# Nanobody design against a YciI family protein

The target is a YciI family protein from Pseudomonadota.

Target sequence: MFVVNLSYKKPISEIEKQIEAHRAFLDIYYKGGYFLASGAKNPRNGSIILVNSKIKRDTLEKILLEDPFSIEGIADYEIIEFVPSKYAAILADSI

Starting nanobody (VHH), numbered sequentially along the chain: QVQLQESGGGLVQAGGSLRLSCAASGNISYLNLLGWYRQAPGKEREFVAAIDLDGNTGYADSVKGRFTISRDNAKNTVYLQMNSLKPEDTAVYYCASFRGEYWGQGTQVTVSS

This is the structural model for those sequences.
């Protein structure tokens, strides 16, 4: 699995210009079965994308280059890979 | 090299439908994210819809449930079916790759009340 940690580099006005395209990018990969969850961090200096184990790290890196936030330099991306050793039963078919 | 050309724009009454086409002069099967954008007079260009190679889609909130994006990679064509059109949908519509490498010249859509 992967945790993608986005850290914003631009003011909220620049984020707002790209937010609908960014959400459409997320929707595409939710529908593709790769993205499990995403949301704003608290404090709201970025966001998190939770990615299943169905894709490889290098494939995920290519996918993230298509994010409008990447294209417009709005966010830096940190990819954290881990193997879930324990998880809630409701997640068993998703990880 | 890919060139994109939009067609299917025109004048339509509110509540009507139009289908836009974006024909490519090259093979678009290797371009993953393609989309539609629009720009009304005096406004910034805004996102409308996107589609990937596998046919997964995403939409702006303002068009969800009314617009449908599709692609036919064998025909090198992307489509935007626009239903339940509103005067607020009046704009020039552009087909583009997400990375901004390729943009069409645009097609005018005018929705009268």
């Amino acid at each position: 699995m992967f945790v993608v940690n986005l850290s914003y580099k631009k003011p909220i006005s620049e984020i707002e210009k790209q937010i609908e395209a960014h959400r459409a990018f997320l929707d595409i990969y939710y529908k593709g079965g790769y993205f499990l969850a995403s949301g704003a961090k608290n404090p709201r200096n970025g966001s998190i994308i939770l990615v299943n184990s169905k894709i490889k790290r290098d494939t995920l890196e290519k996918i993230l280059l298509e994010d409008p936030f990447s294209i417009e330099g709005i966010a830096d991306y940190e990819i954290i890979e881990f193997v879930p050793s324990k998880y809630a039963a409701i997640l068993a078919d998703s990880i | 090299q890919v060139q994109l050309q939009e067609s299917g724009g025109g004048l339509v009454q509110a509540g009507g439908s139009l289908r836009l086409s974006c024909a490519a002069s090259g093979n678009i099967s290797y371009l993953n994210l393609l989309g539609w954008y629009r720009q009304a007079p005096g406004k910034e260009r805004e996102f409308v819809a996107a589609i990937d190679l596998d046919g997964n889609t995403g939409y702006a909130d303002s068009v969800k449930g009314r617009f449908t994006i599709s692609r036919d990679n064998a025909k090198n064509t992307v489509y935007l079916q626009m239903n339940s059109l509103k005067p607020e949908d009046t704009a020039v519509y552009y087909c583009a790759s997400f990375r901004g490498e390729y943009w069409g010249q645009g097609t005018q859509v005018t929705v009268s009340s």

All structures and binding effects here are computed predictions, and none has been tested by experiment.

## Round 1: L33N

L33N, in CDR1, gave a large predicted loss against the starting nanobody. The leucine had rested against target I28 and E66, whereas asparagine hydrogen-bonded to E66 and no longer reached I28. Binder F98 and R99 picked up contacts with target F25 and L65, but these and the new bond apparently could not replace a hydrophobic side chain beside I28.

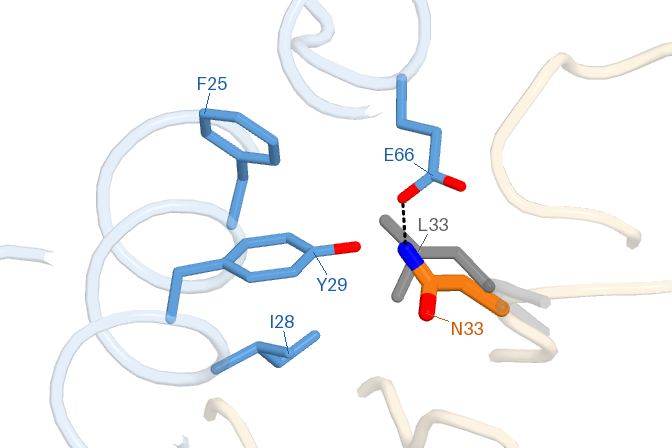
L33N with target F25, I28, Y29 and E66, showing the old side chain in gray, the new one in orange and target residues in blue. Dashes in these pictures mark polar contacts in a single prediction; some don't hold up in repeat predictions, and the text doesn't count them.

## Round 2: L33T

With L33T, predicted affinity fell sharply. Threonine also traded the leucine's packing for a hydrogen bond to target E66. Binder F98 gained contacts with target F25 and E66, while binder N32 stopped packing against E66. The two polar substitutions together suggested that nonpolar contact with target I28 was worth more than a polar partner for the glutamate.

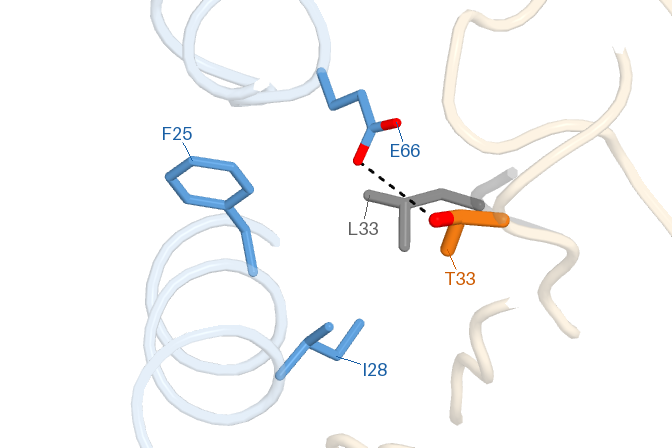
L33T beside target F25, I28 and E66.

## Round 3: A50W

A50W, in CDR2, brought a large predicted loss. The alanine had only grazed target I28, and with tryptophan the complex could not be modeled reliably. A light contact need not mean spare room, and the indole ring was probably too large to fit against the target helix.

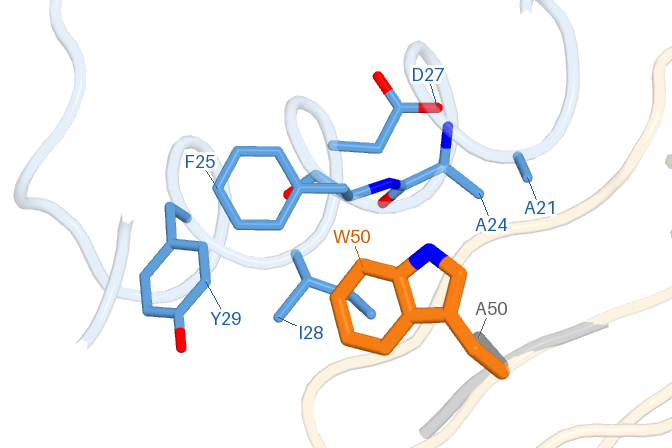
The A50W variant laid onto the earlier design's pose, with target A21, A24, F25, D27, I28 and Y29.

## Round 4: N56V

Predicted affinity dropped steeply with N56V. This CDR2 asparagine had lain against target I28 and K31, but the valine variant had no dependable binding pose. Valine is similar in size, so the loss of the polar amide or the added branching near the backbone may have mattered, though there were no new contacts to judge by.

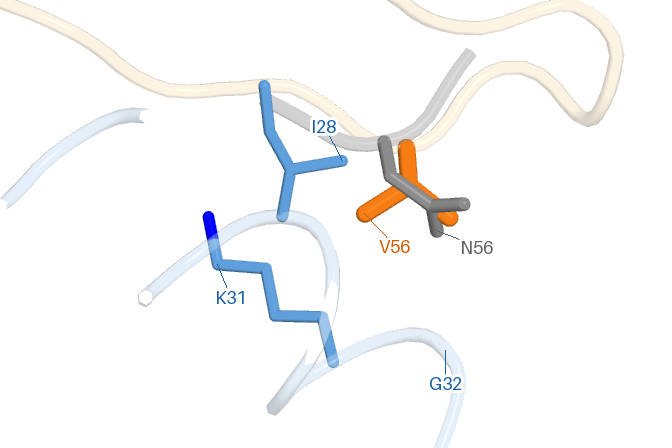
N56V next to target I28, K31 and G32.

## Round 5: L34M

L34M, in CDR1, produced a clear predicted gain and became the working design. Neither leucine nor methionine made steady contact with the target. Elsewhere, binder framework residue E44 came against target K17, and F98 in CDR3 added contacts with target E66 and I71. Binder T57 lost its side-chain hydrogen bond to target K31. The effect was presumably indirect, perhaps because the more flexible methionine let the nanobody's loops settle differently.

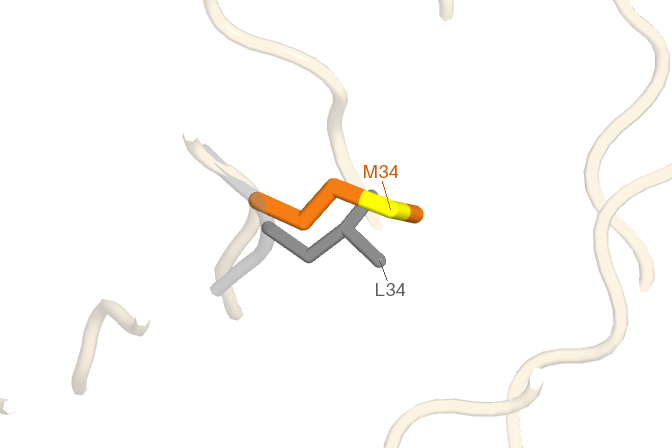
L34M, with no target residue close enough to be drawn.

## Round 6: A50M

Adding A50M to the working design caused a large predicted loss. The alanine's slight contact with target I28 gave way to a complex that could not be placed with confidence. Methionine is slimmer and more adaptable than tryptophan, so a second loss here suggested very little room beyond a methyl group.

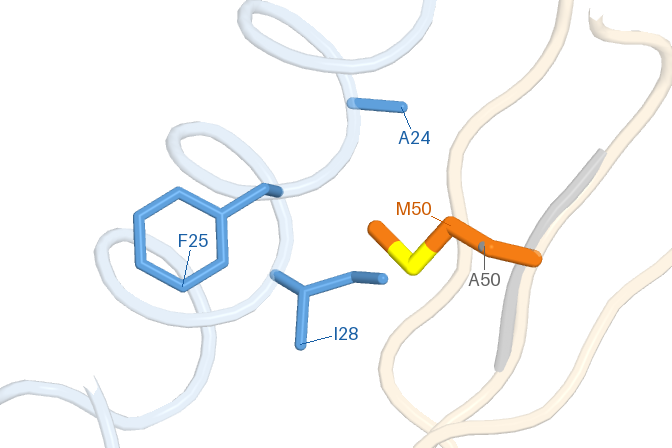
The A50M variant superimposed on the earlier design's pose, with target A24, F25 and I28.

## Round 7: G58M

G58M lowered predicted affinity by a wide margin. The CDR2 glycine had just brushed target A24 and I28, and no trustworthy pose emerged with methionine. Having no side chain, glycine likely allowed the nanobody's backbone to lie close to the target helix, an approach that methionine would obstruct.

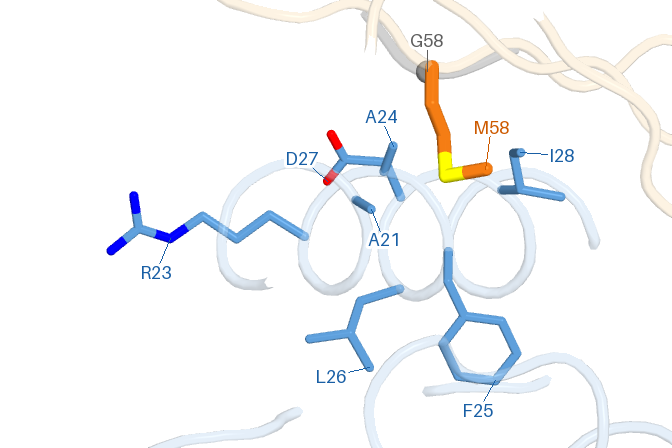
The G58M variant laid onto the earlier design's pose, with target A21, R23, A24, F25, L26, D27 and I28.

## Round 8: N56W

The result for N56W was a large predicted loss. Asparagine had fitted against target I28 and K31, while tryptophan left the binding arrangement uncertain. An aromatic ring can lie favorably along a lysine chain, but no such benefit appeared. Since the much smaller valine had also lost, bulk alone could not account for this position's sensitivity.

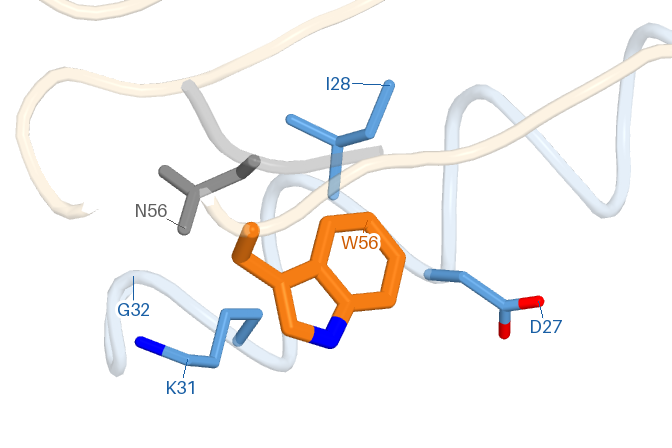
N56W near target D27, I28, K31 and G32.

## Round 9: T57S

T57S, in CDR2, left predicted affinity essentially unchanged, and the working design kept its threonine. Both residues hydrogen-bonded to target K31 through the backbone. Serine retains the hydroxyl and lacks only a methyl group, which seemed to contribute little to this main-chain interaction.

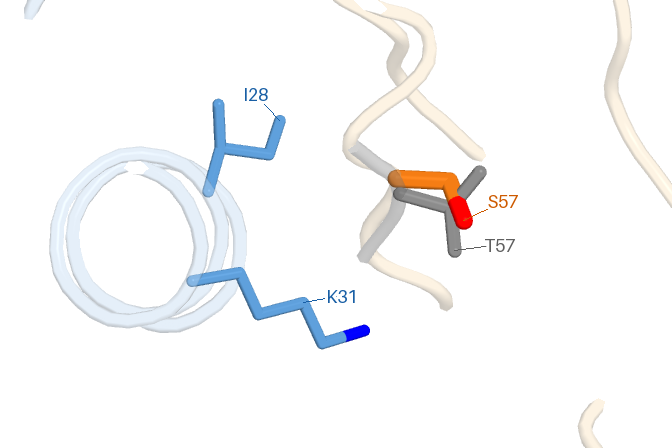
T57S beside target I28 and K31.

## Round 10: G58I

Predicted affinity fell a long way with G58I. Where glycine had made glancing contact with target A24 and I28, isoleucine yielded no reliable model of the complex. Although its chemistry would suit those nonpolar residues, it probably needed space that the close approach of the two chains did not leave.

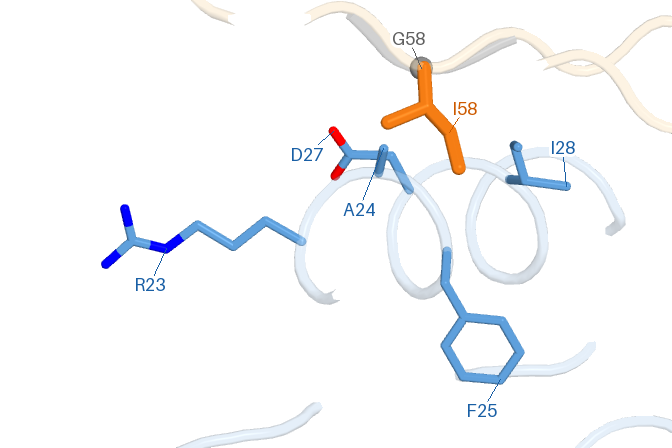
The G58I variant superimposed on the earlier design's pose, with target R23, A24, F25, D27 and I28.

## Round 11: N32Y

N32Y, in CDR1, led to a large predicted loss. The asparagine had hydrogen-bonded to target Y29 and E66 and also lain against E66. Tyrosine kept only a faint contact with E66. Binder F47 also lost contact with target E20, and binder F98 with target P68. The short amide seemed well placed to link the two target residues, which a hydroxyl at the far end of a ring could not do.

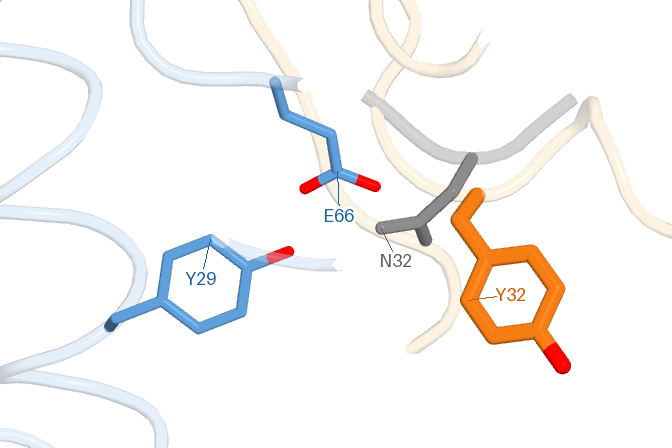
N32Y next to target Y29 and E66.

## Round 12: L33I

L33I gave a clear predicted gain and joined L34M in the working design. Like the leucine before it, isoleucine sat against target I28 and E66 and made a backbone hydrogen bond to E66. Binder T57 regained its side-chain hydrogen bond to target K31, while binder F98 lost its contacts with target E66 and I71, and binder R99 lost a salt bridge to E66.

These mixed changes do not clearly explain the gain. Isoleucine preserved the size and hydrophobic character that asparagine and threonine had given up, and its different branching may have fitted the site better.

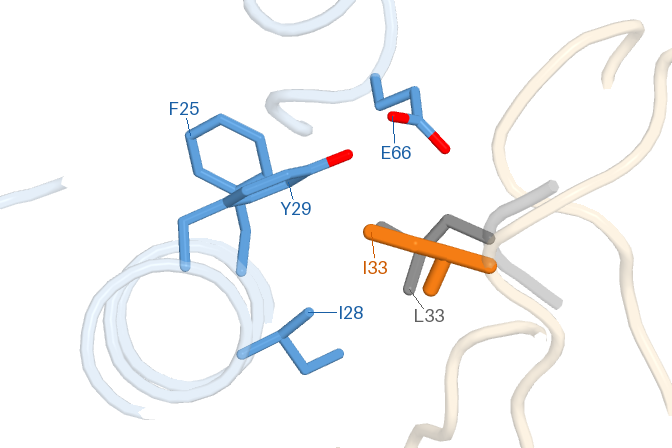
L33I among target F25, I28, Y29 and E66.

## Round 13: G58L

On the new working design, G58L resulted in a large predicted loss. Glycine had been in light contact with target A24, D27 and I28, and the leucine variant found no convincing pose. Methionine, isoleucine and leucine differ in shape yet fared alike, pointing to a lack of space or a need for glycine's backbone freedom.

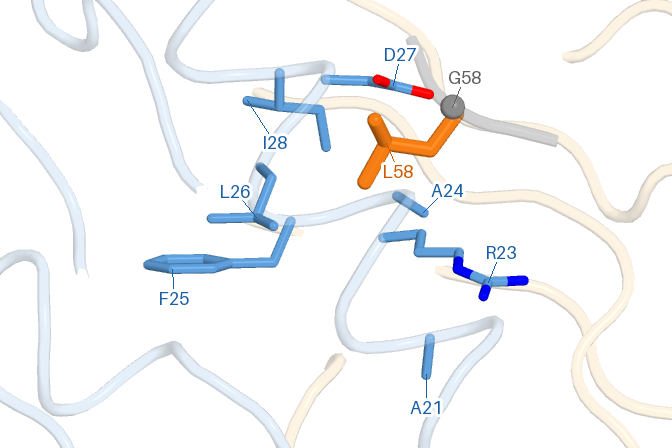
The G58L variant laid onto the earlier design's pose, with target A21, R23, A24, F25, L26, D27 and I28.

## Round 14: D52W

D52W sharply reduced predicted affinity. The CDR2 aspartate had rested against target I28, and with tryptophan the docking became uncertain. A hydrophobic partner might seem a better match for isoleucine, but the large ring may have crowded a spot that the short aspartate already filled.

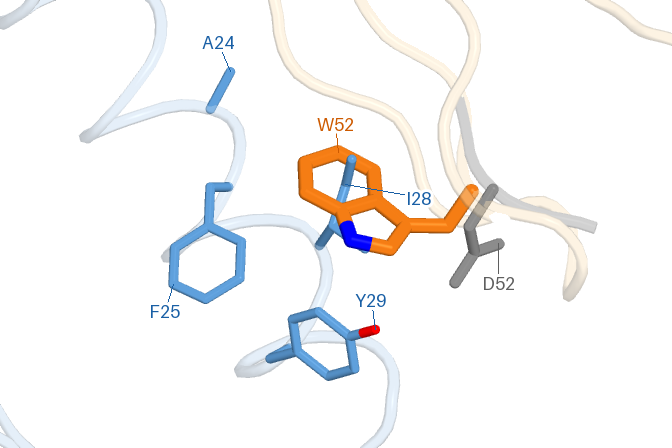
The D52W variant superimposed on the earlier design's pose, with target A24, F25, I28 and Y29.

## Round 15: I33W

A large predicted loss followed I33W. Isoleucine had packed against target I28 and E66 and bonded to E66 through its backbone, whereas tryptophan gave no dependable complex. Hydrophobicity alone was apparently insufficient here, and the side chain also had to be about the size of leucine or isoleucine.

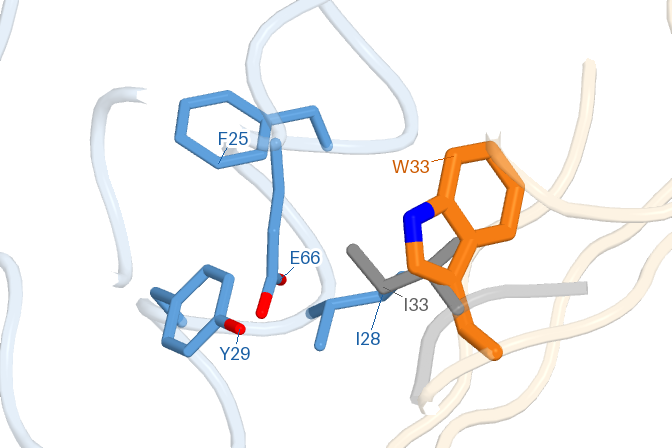
I33W with target F25, I28, Y29 and E66.

## Round 16: I33P

With I33P, predicted affinity dropped heavily. The isoleucine's contacts with target I28 and E66 gave way to an unresolved binding pose. Proline has no backbone NH to donate to the glutamate, offers less reach toward I28 and restricts the loop's shape. Any of these could have contributed.

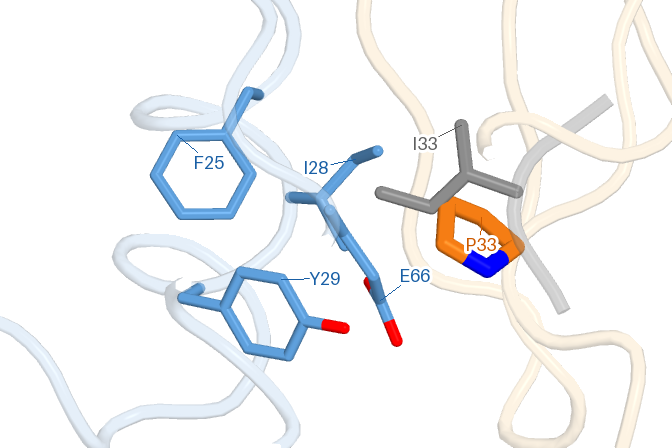
I33P beside target F25, I28, Y29 and E66.

## Round 17: D52F

D52F came out as a large predicted loss. Aspartate had contacted target I28, but the phenylalanine variant could not be positioned reliably. Both aromatic substitutions at this site added bulk and removed a carboxylate, so the results did not separate crowding from a need for the acidic group.

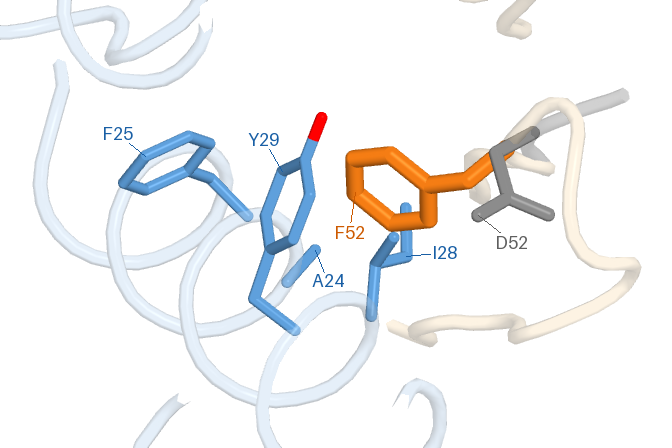
The D52F variant laid onto the earlier design's pose, with target A24, F25, I28 and Y29.

## Round 18: A50R

Predicted affinity fell steeply with A50R. Alanine had made only marginal contact with target I28, and arginine left no credible pose to examine. Aromatic, flexible nonpolar and charged replacements had now all lost at this position, making their shared increase in size the likeliest cause.

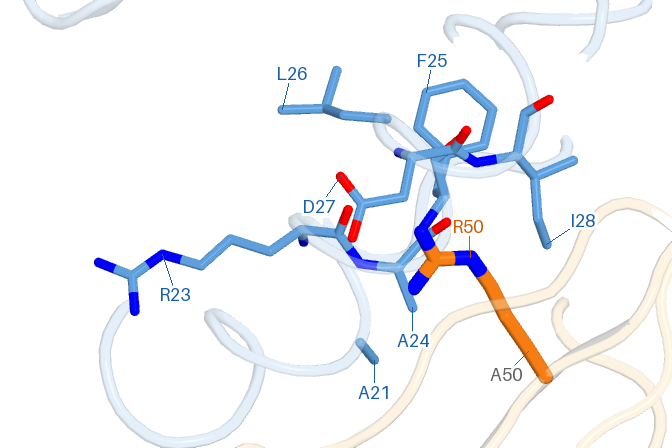
The A50R variant superimposed on the earlier design's pose, with target A21, R23, A24, F25, L26, D27 and I28.

## Round 19: N56L

N56L gave a large predicted loss. Leucine kept the asparagine's contact with target K31 but lost the one with I28, and neighboring binder T57 lost its side-chain hydrogen bond to K31. Binder E101 no longer sat near the like charge of target E72, but any relief was evidently outweighed. Valine, tryptophan and leucine all lack the amide, which may have helped hold this part of CDR2 in place.

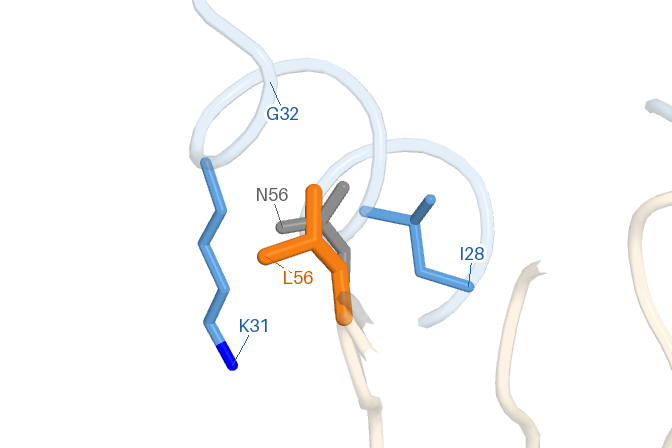
N56L near target I28, K31 and G32.

## Final design

The best design was the one from round 12, carrying L33I+L34M. It showed a large predicted gain over the starting nanobody, and its interface was modeled with confidence.

Final sequence: QVQLQESGGGLVQAGGSLRLSCAASGNISYLNIMGWYRQAPGKEREFVAAIDLDGNTGYADSVKGRFTISRDNAKNTVYLQMNSLKPEDTAVYYCASFRGEYWGQGTQVTVSS

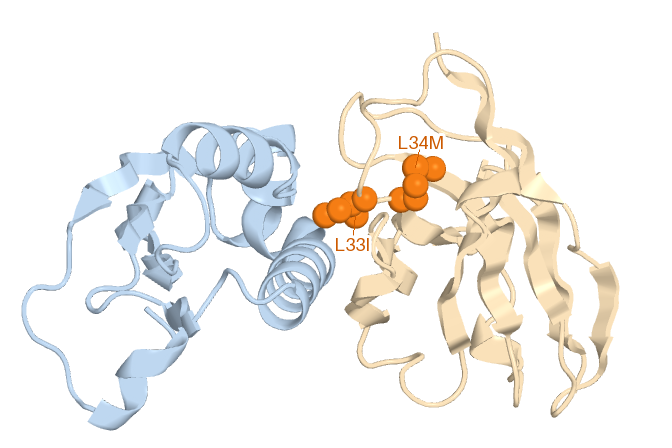
The whole final complex, with the target in pale blue, the binder in pale orange and the side chains that differ from the start as orange spheres.

## What the predictions favor against this target

The predictions favor a close fit around target I28, on a helical surface shared by the binder's I33, D52 and N56. Binder position 33 did best with a medium-sized aliphatic side chain, isoleucine ahead of leucine, and a backbone able to bond to target E66. Next to it, the short amide of binder N32 linked target Y29 and E66. Methionine was preferred over leucine at binder position 34, apparently through an indirect effect.

In CDR2, the models favor keeping A50 and G58 small and retaining the compact, polar D52 and N56. Binder position 57 bonded to target K31 through its backbone and accepted either threonine or serine.

The rest of the modeled interface was not probed by mutation. In the framework, binder F47 lay against target E20, A21 and A24, binder E44 formed a salt bridge with target K17, and the backbone of binder D61 bonded to target E20. In CDR3, F98 met target P68 and E101 met target I71. Like charges remained close, with binder E46 and D61 near target E20 and binder E101 near target E72, and their cost is unknown.

On the binder, the predictions argue against bulky residues at 50 and 58, aromatic rings at 32 and 52, hydrophobic replacements at 56, and small polar residues, tryptophan or proline at 33.